# Designing a minibinder against the toxin RelE

The target is the addiction module toxin RelE from Bacillota.

Target sequence: MNKITFESYKRKNGHDEFIEWIQKLPKKDSAKLLRIIKETEVNGMLVAQRLKWVKKIDTNLYELRSKVGSNIQRAIYFHVVNGRYVITHGFTKKNAKTPLHEIEHAKEIRKEWYNHEN

Starting binder sequence: MTKKERNEIKMKIEEFVDDHGGILGQRPDGTVYVAPDPAQPDAPPPSPELQREYDKLAKIYEKLLAMD

Predicted complex (target, then binder):
């Protein structure tokens, strides 16, 4: 119950969209987002919610939120049973709200994850 | 029931529970239950009617996990 984990969706061919994206970010931005993910695993979701690191954006879709200066990074995730959280992908935020196409992409990845019996 | 059908039901149960402010947990003995979602601190406690539905869905989820 108390231990939570984040994992990212990896396709059968080894392609992991989140990892590939994060590797292309500036080092300060990637380090900050990865630290927020780790701190959320260590401190729990209520702490992350109170610190505004996470926000619900749709039915069982949430975003992890990171900022370095004017650079805004987001990672979308959903939860499954037993403290597992699955990151669908990340993006750099250009607008005040999450674009609809990012939400739809996350829904597609979530459905693919369930179809692959994860 | 196919594996794909089981996974679709699991996904829909997770969505229902999330929409009502809950999250699925599992005890070490394999029992599935619905707890308040700490990412949704403003959600009200479930009504007795909602709690009964949660109990039904948790039992279904638990059976699906036991199948594979």
């Amino acid at each position: 119950m108390n231990k939570i984990t984040f994992e990212s969706y990896k396709r059968k061919n080894g392609h992991d969209e989140f990892i590939e994206w994060i590797q292309k970010l500036p080092k300060k931005d990637s380090a900050k987002l990865l630290r927020i993910i780790k701190e959320t695993e260590v401190n729990g979701m209520l702490v992350a919610q109170r610190l505004k690191w996470v926000k619900k954006i749709d039915t069982n879709l949430y975003e992890l939120r990171s900022k370095v200066g004017s650079n805004i990074q987001r990672a979308i995730y959903f939860h499954v049973v037993n403290g597992r959280y699955v990151i669908t992908h990340g993006f750099t935020k250009k607008n005040a709200k999450t674009p609809l196409h990012e939400i739809e992409h996350a829904k597609e990845i979530r459905k693919e994850w369930y179809n692959h019996e994860n | 029931m196919t594996k794909k059908e089981r996974n679709e039901i699991k996904m829909k149960i997770e969505e229902f529970v999330d929409d009502h402010g809950g999250i699925l947990g599992q005890r070490p003995d394999g029992t599935v239950y619905v707890a308040p979602d700490p990412a949704q601190p403003d959600a009200p406690p479930p009504s007795p009617e909602l709690q009964r539905e949660y109990d039904k869905l948790a039992k279904i989820y638990e059976k699906l996990l036991a199948m594979d």

All structures here are computed models of the complex, and every outcome is a prediction drawn from them rather than a measurement.

## The first helix and the loop

Round 1 makes M11I/E15T in the binder's first helix. M11 rests against target Y114, while E15 lies on target T59 and forms a salt bridge with R110. The modelled interface deteriorates sharply, and the binder can no longer be placed reliably. Threonine cannot supply the charge, and both new residues are β-branched, which helices tolerate poorly, so either could be responsible.

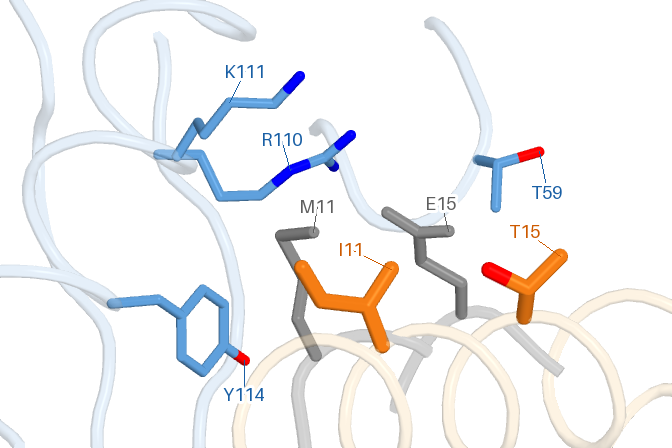
Binder substitutions E15T and M11I near target T59, R110 and Y114, with old side chains in gray, new ones in orange and target residues in blue. The close-ups each come from a single predicted structure, whose polar contacts are dashed; the text goes by what most predictions agree on, which may be fewer bonds.

Round 2 tries N7F/E15P/A39I. Besides the E15 salt bridge, this involves N7, which hydrogen-bonds to the backbone of target Y114, and loop residue A39, which sits against target M45 and Y62. Again there is a large deterioration, with no dependable binding mode. A proline in mid-helix is an obvious suspect, though phenylalanine also gives up the hydrogen bond of N7.

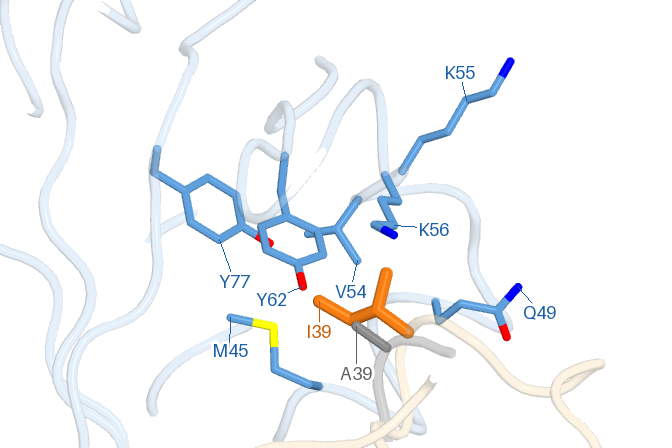
Binder A39I among target residues including M45, Q49 and Y62.

Round 3 brings A35V/P38W/Q40H. A35 has no lasting contact with the target, P38 lies across target M45 and L46, and Q40 hydrogen-bonds to target Y62. The modelled interface is far poorer and its geometry uncertain. Trading a compact, rigid proline for tryptophan may reshape the loop.

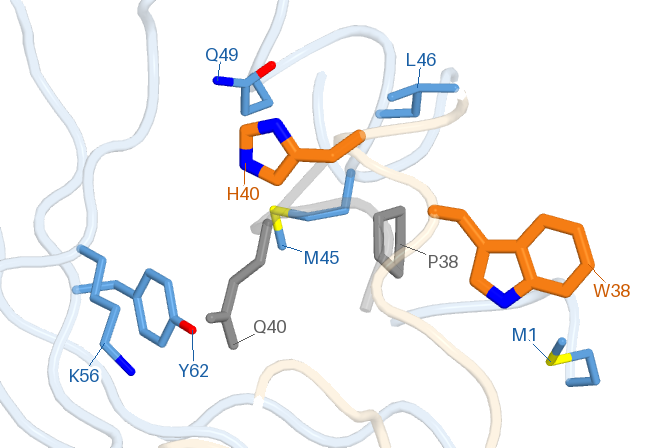
Binder P38W and Q40H, laid onto the earlier design's pose, near target M45, L46 and Y62.

Round 4, A35N/Q40H, leaves the proline alone and again replaces the noncontacting A35 and the glutamine bonded to target Y62. The deterioration is again severe, with no trustworthy placement, so the tryptophan is not needed for such a loss. Histidine may be unable to reproduce the glutamine's hydrogen bond, but binder position 35 changes in both rounds too.

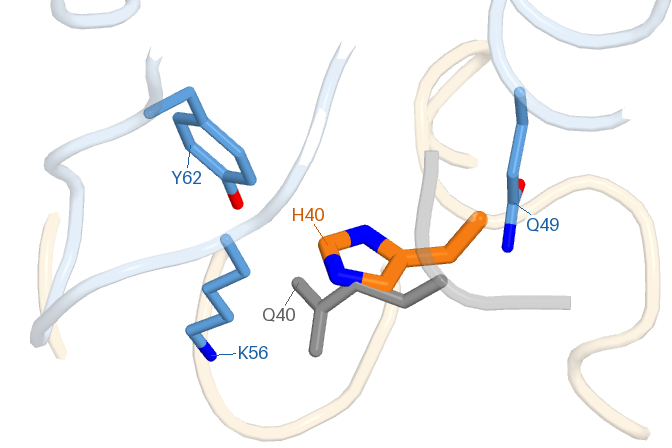
Binder Q40H beside target Q49, K56 and Y62.

In round 5, E15I/A39L puts larger or greasier residues at the salt bridge to target R110 and the small contact with target M45 and Y62. The modelled interface deteriorates greatly and no clear arrangement emerges. Lost charge pairing and crowding at the loop are both plausible causes.

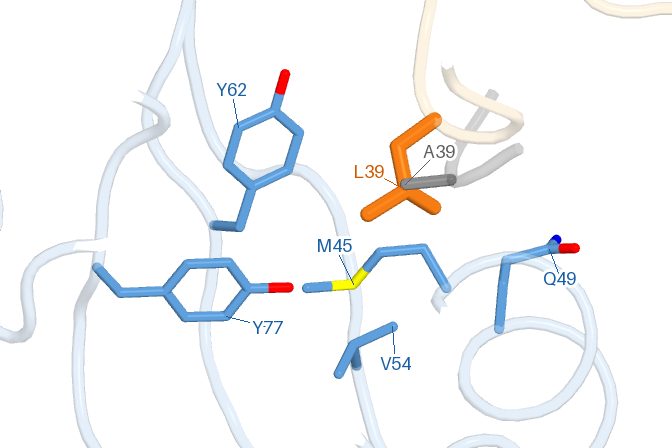
Binder A39L near target M45, V54 and Y62.

## The helix tip and the strands

Round 6 combines K3Y/K4Q/I23T. At the binder's N-terminus, K3 leans on target E117 and K4 grazes N115; in its first strand, I23 rests on target H79 and Y85. The result is a much weaker modelled interface, without a reliable orientation. The variant sheds positive charge and shortens a strand contact, and these effects cannot be separated.

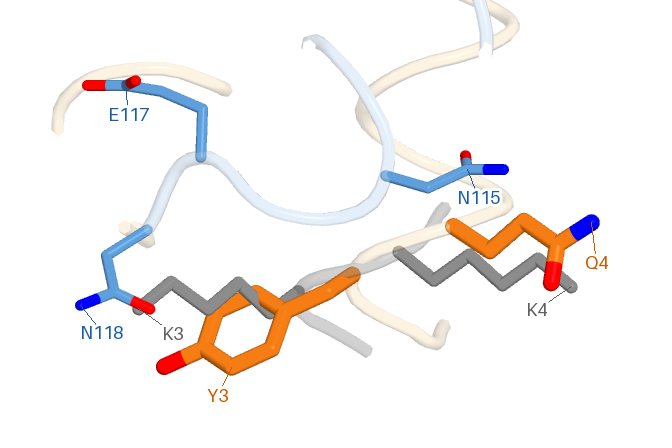
Binder K3Y and K4Q near target N115, E117 and N118.

Round 7 is E15L/Y33L/P41N. E15 is the partner of target R110, Y33 in the second strand only brushes target M1, and P41 lies against target Q49. The modelled interface deteriorates markedly, though this complex can be read. L15 still covers T59 but has no salt bridge, L33 makes no steady contact, and N41 touches L46 and hydrogen-bonds to Q49. Binder Q26 and Q40 gain hydrogen bonds, while E14 loses its bond to target H79 and I23 leaves Y85. The new bonds apparently do not make up for the losses, among which the salt bridge is a recurring theme.

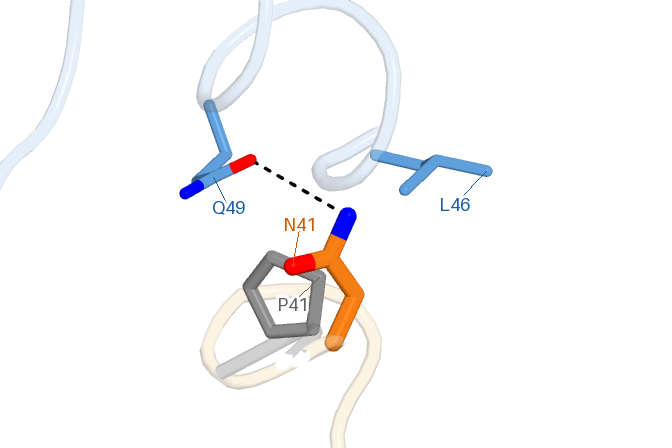
Binder P41N beside target L46 and Q49.

## Around target Y62 and H79

Round 8 introduces Y33F/D37E/P38Q, altering the faint contact with target M1, the hydrogen bond from D37 to target Y62, and the proline over M45 and L46. A steep deterioration follows, leaving the binder's position unresolved. Glutamate may overreach the tyrosine, and glutamine would loosen a loop that proline restrains.

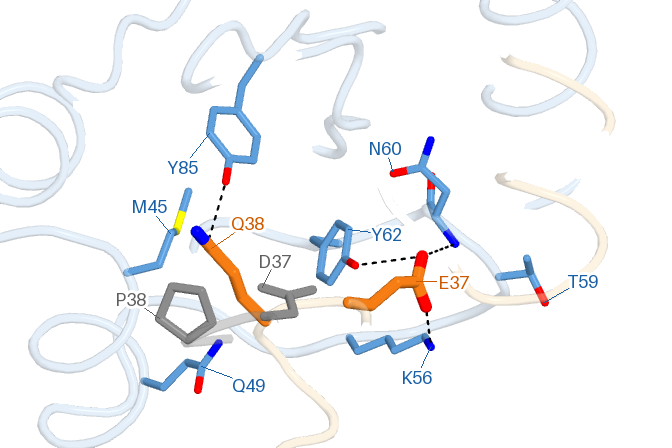
Binder P38Q and D37E near target M45, K56 and Y62.

Round 9, D18E/D37G, changes both aspartates that hydrogen-bond to target Y62. D18, on the first helix, also makes a salt bridge with target K56 and hydrogen bonds to H79 and the N60 backbone. The modelled interface deteriorates heavily, with no credible docking. Since glutamate keeps the charge, reach may matter at position 18, although glycine's missing side chain could equally explain the result.

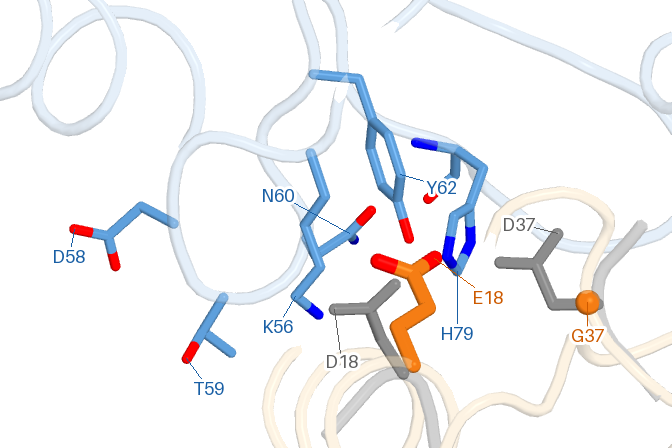
Binder D18E and D37G, laid onto the earlier design's pose, near target K56, N60, Y62 and H79.

Round 10 makes E14Y/E15Q. E14 touches target V80 and hydrogen-bonds to H79 and the V81 backbone, and E15 pairs with R110. This too is a large deterioration, and the model settles on no convincing complex. Glutamine keeps the shape of E15 without its charge, again pointing to the salt bridge, but tyrosine may simply be too bulky at 14.

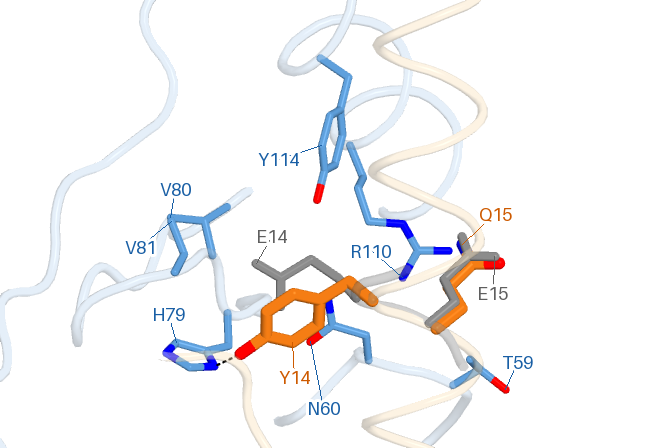
Binder E14Y and E15Q near target T59, H79, V81 and R110.

Round 11 tests E14Q/D19H/L24F. E14 bonds to target H79 and V81, D19 hydrogen-bonds to target T59, and L24 rests on V81 while pairing its backbone with N82. The modelled interface deteriorates considerably. Q14 still bonds to H79 and now to the H79 and V80 backbone, H19 just skims T59, and F24 keeps the backbone pairing but loses V81. Despite new contacts from Q40 to target K56, binder D18 loses its packing against Y62 and its bond to H79, and I23 leaves Y85. The cause may be this general loosening rather than any single contact.

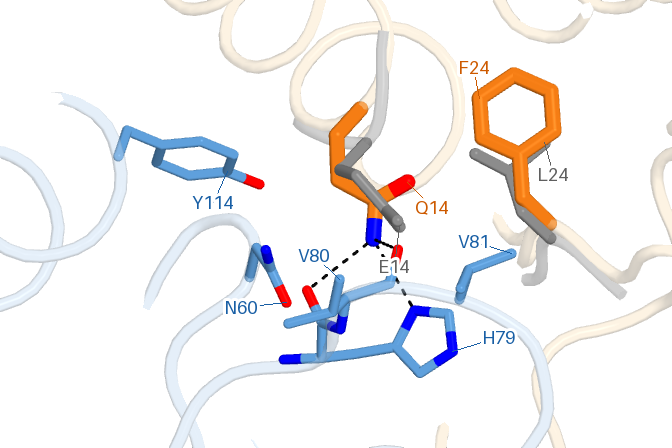
Binder E14Q and L24F near target H79, V80 and V81.

## The loop and the contacts with target H79 to Y85

Round 12 applies Y33L/A39L/Y61T. Y33 hardly reaches target M1, A39 sits against M45 and Y62, and Y61, on the binder's second helix, covers target V81. The modelled interface is far poorer, and the placement cannot be trusted. Removing these tyrosines could undermine the binder's own fold, and leucine may again crowd the loop.

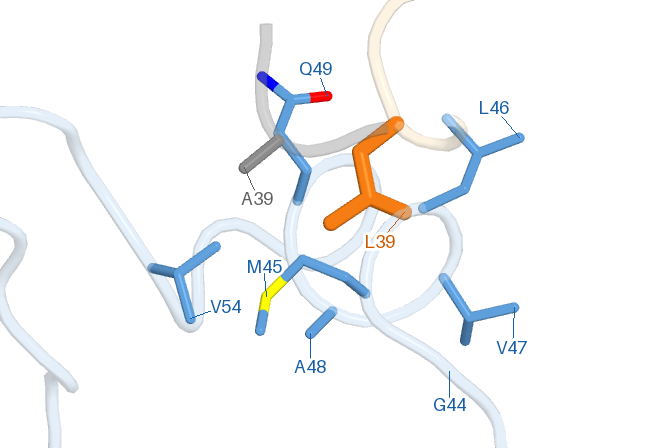
Binder A39L, laid onto the earlier design's pose, near target M45, L46 and Q49.

Round 13 makes I23Q/Q26M/D37N. I23 lies on target H79 and Y85, Q26 on N82, and D37 hydrogen-bonds to Y62. The modelled interface improves, and this becomes the parent sequence. Q23 stays against H79 and adds a hydrogen bond to Y85, M26 lies on N82 with a backbone hydrogen bond to it, and N37 keeps the bond to Y62. Binder D18 gives up its bond to H79 and its backbone bond to K56. Glutamine probably suits the polar edge of the tyrosine, and neutralizing position 37 may ease repulsion with D18, but the credit belongs to the set.

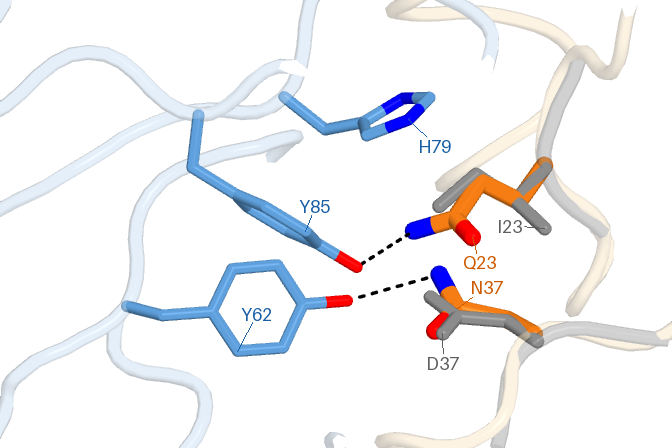
Binder I23Q and D37N with target Y62, H79 and Y85.

Round 14 tries D18T/Q23F on this parent. D18 engages target K56, N60 and Y62, and Q23 contacts H79 and Y85. The modelled interface deteriorates drastically, leaving no well-defined complex. Threonine cannot form the salt bridge, and phenylalanine cannot form the new hydrogen bond.

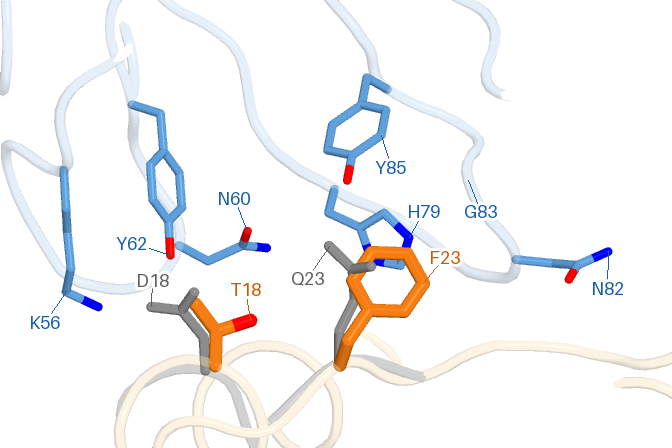
Binder D18T and Q23F, laid onto the earlier design's pose, near target K56, Y62, H79 and Y85.

## The face of the first helix

Round 15 is E14A/D19E. In the parent sequence, E14 lies against and hydrogen-bonds to target H79, and D19 does the same with T59. The modelled interface improves, and both substitutions are carried forward. A14 only grazes target N60, H79, V80 and Y114, and E19 only grazes K56 and T59, so the contacts do not explain the gain. Both new residues favor helices more than those they replace, which may help.

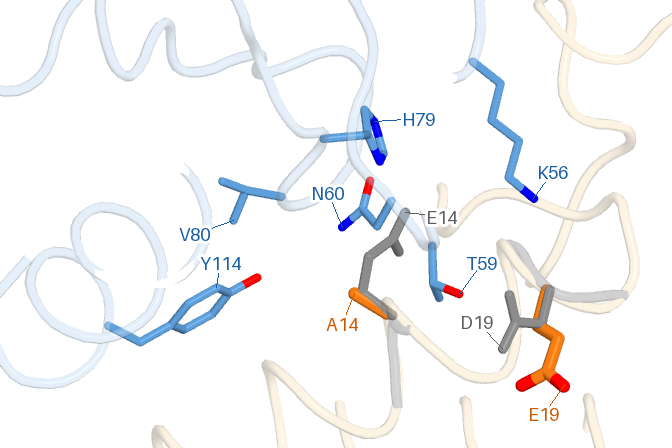
Binder E14A and D19E near target K56, T59, H79 and V80.

Round 16 introduces M11F/M26E/P41H. M11 rests on target Y114, M26 now covers V81 and N82, and P41 lies against L46 and Q49. Here the modelled interface deteriorates, though less than in the earlier losses. F11 reaches R110 as well as Y114, but E26 keeps only the backbone bond to N82, and H41 keeps only L46. The lost packing probably outweighs the added aromatic contact.

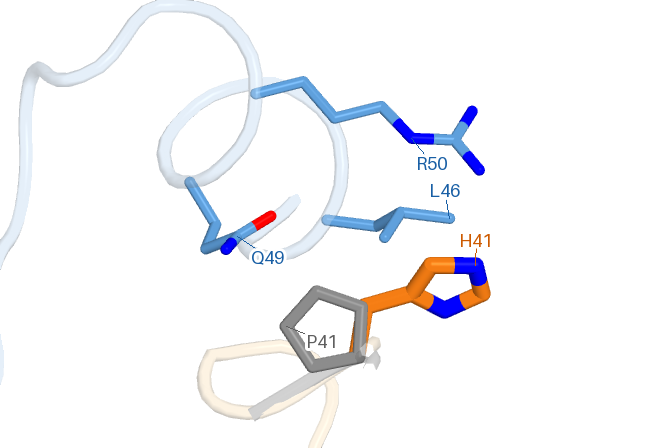
Binder P41H near target L46, Q49 and R50.

Round 17 pairs D18N/A35V, replacing the aspartate at target K56, N60 and Y62 and an alanine with no steady contact. The deterioration is large. N18 hydrogen-bonds to all of these partners but has no salt bridge and no longer lies against Y62, and V35 stays clear of the target. Binder M11 gains target K111, while L24 leaves V81, M26 loses its packing on N82, and N37 loses Y62. This suggests that the charge at 18 matters, although valine could be disturbing the binder internally.

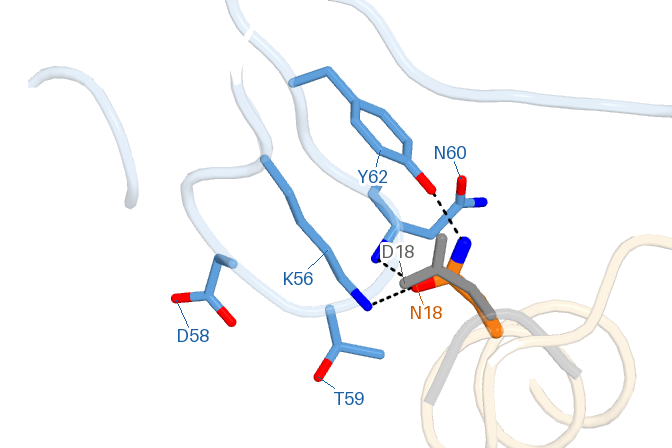
Binder D18N near target K56, N60 and Y62.

Round 18, D18L/A35L, places leucine at the same salt-bridging and noncontacting positions. The modelled interface deteriorates badly, and no reliable arrangement remains. Leucine offers neither charge nor hydrogen bonding to the polar site at target K56, though position 35 again confounds the comparison.

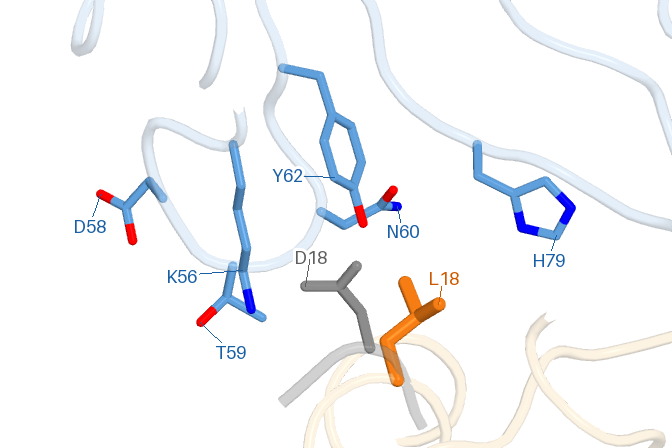
Binder D18L near target K56, N60, Y62 and H79.

## The complex as a whole

The best design is the parent sequence from round 15, carrying E14A/D19E/I23Q/Q26M/D37N. Its interface is confidently predicted and is a large modelled improvement over the start.

Final binder sequence: MTKKERNEIKMKIAEFVDEHGGQLGMRPDGTVYVAPNPAQPDAPPPSPELQREYDKLAKIYEKLLAMD

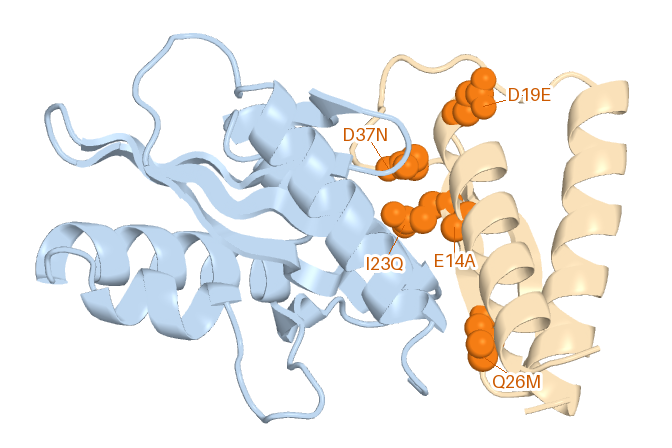
The final complex, with the target in pale blue, the binder in pale orange and side chains that differ from the start as orange spheres.

The predictions favor an aspartate at binder position 18, facing target K56, N60 and Y62, and a glutamate at 15, paired with R110. Every variant replacing either fares much worse, though always alongside other substitutions. On the same helix, N7 and M11 hold target Y114, while alanine at 14 with glutamate at 19 does better than the original hydrogen-bonding pair.

In the binder's first strand, the models favor glutamine at 23 for target H79 and Y85, and leucine at 24 and methionine at 26 for V81 and N82, with binder Y61 also covering V81. In the loop, they favor the amides N37 and Q40 for target Y62, and compact P38, A39 and P41 against M45, L46 and Q49. On this evidence, the things to avoid are losing the charge at 15 or 18, lengthening the side chain at 18, adding bulk to the loop, and enlarging A35 on the assumption that a residue without target contacts is free to change.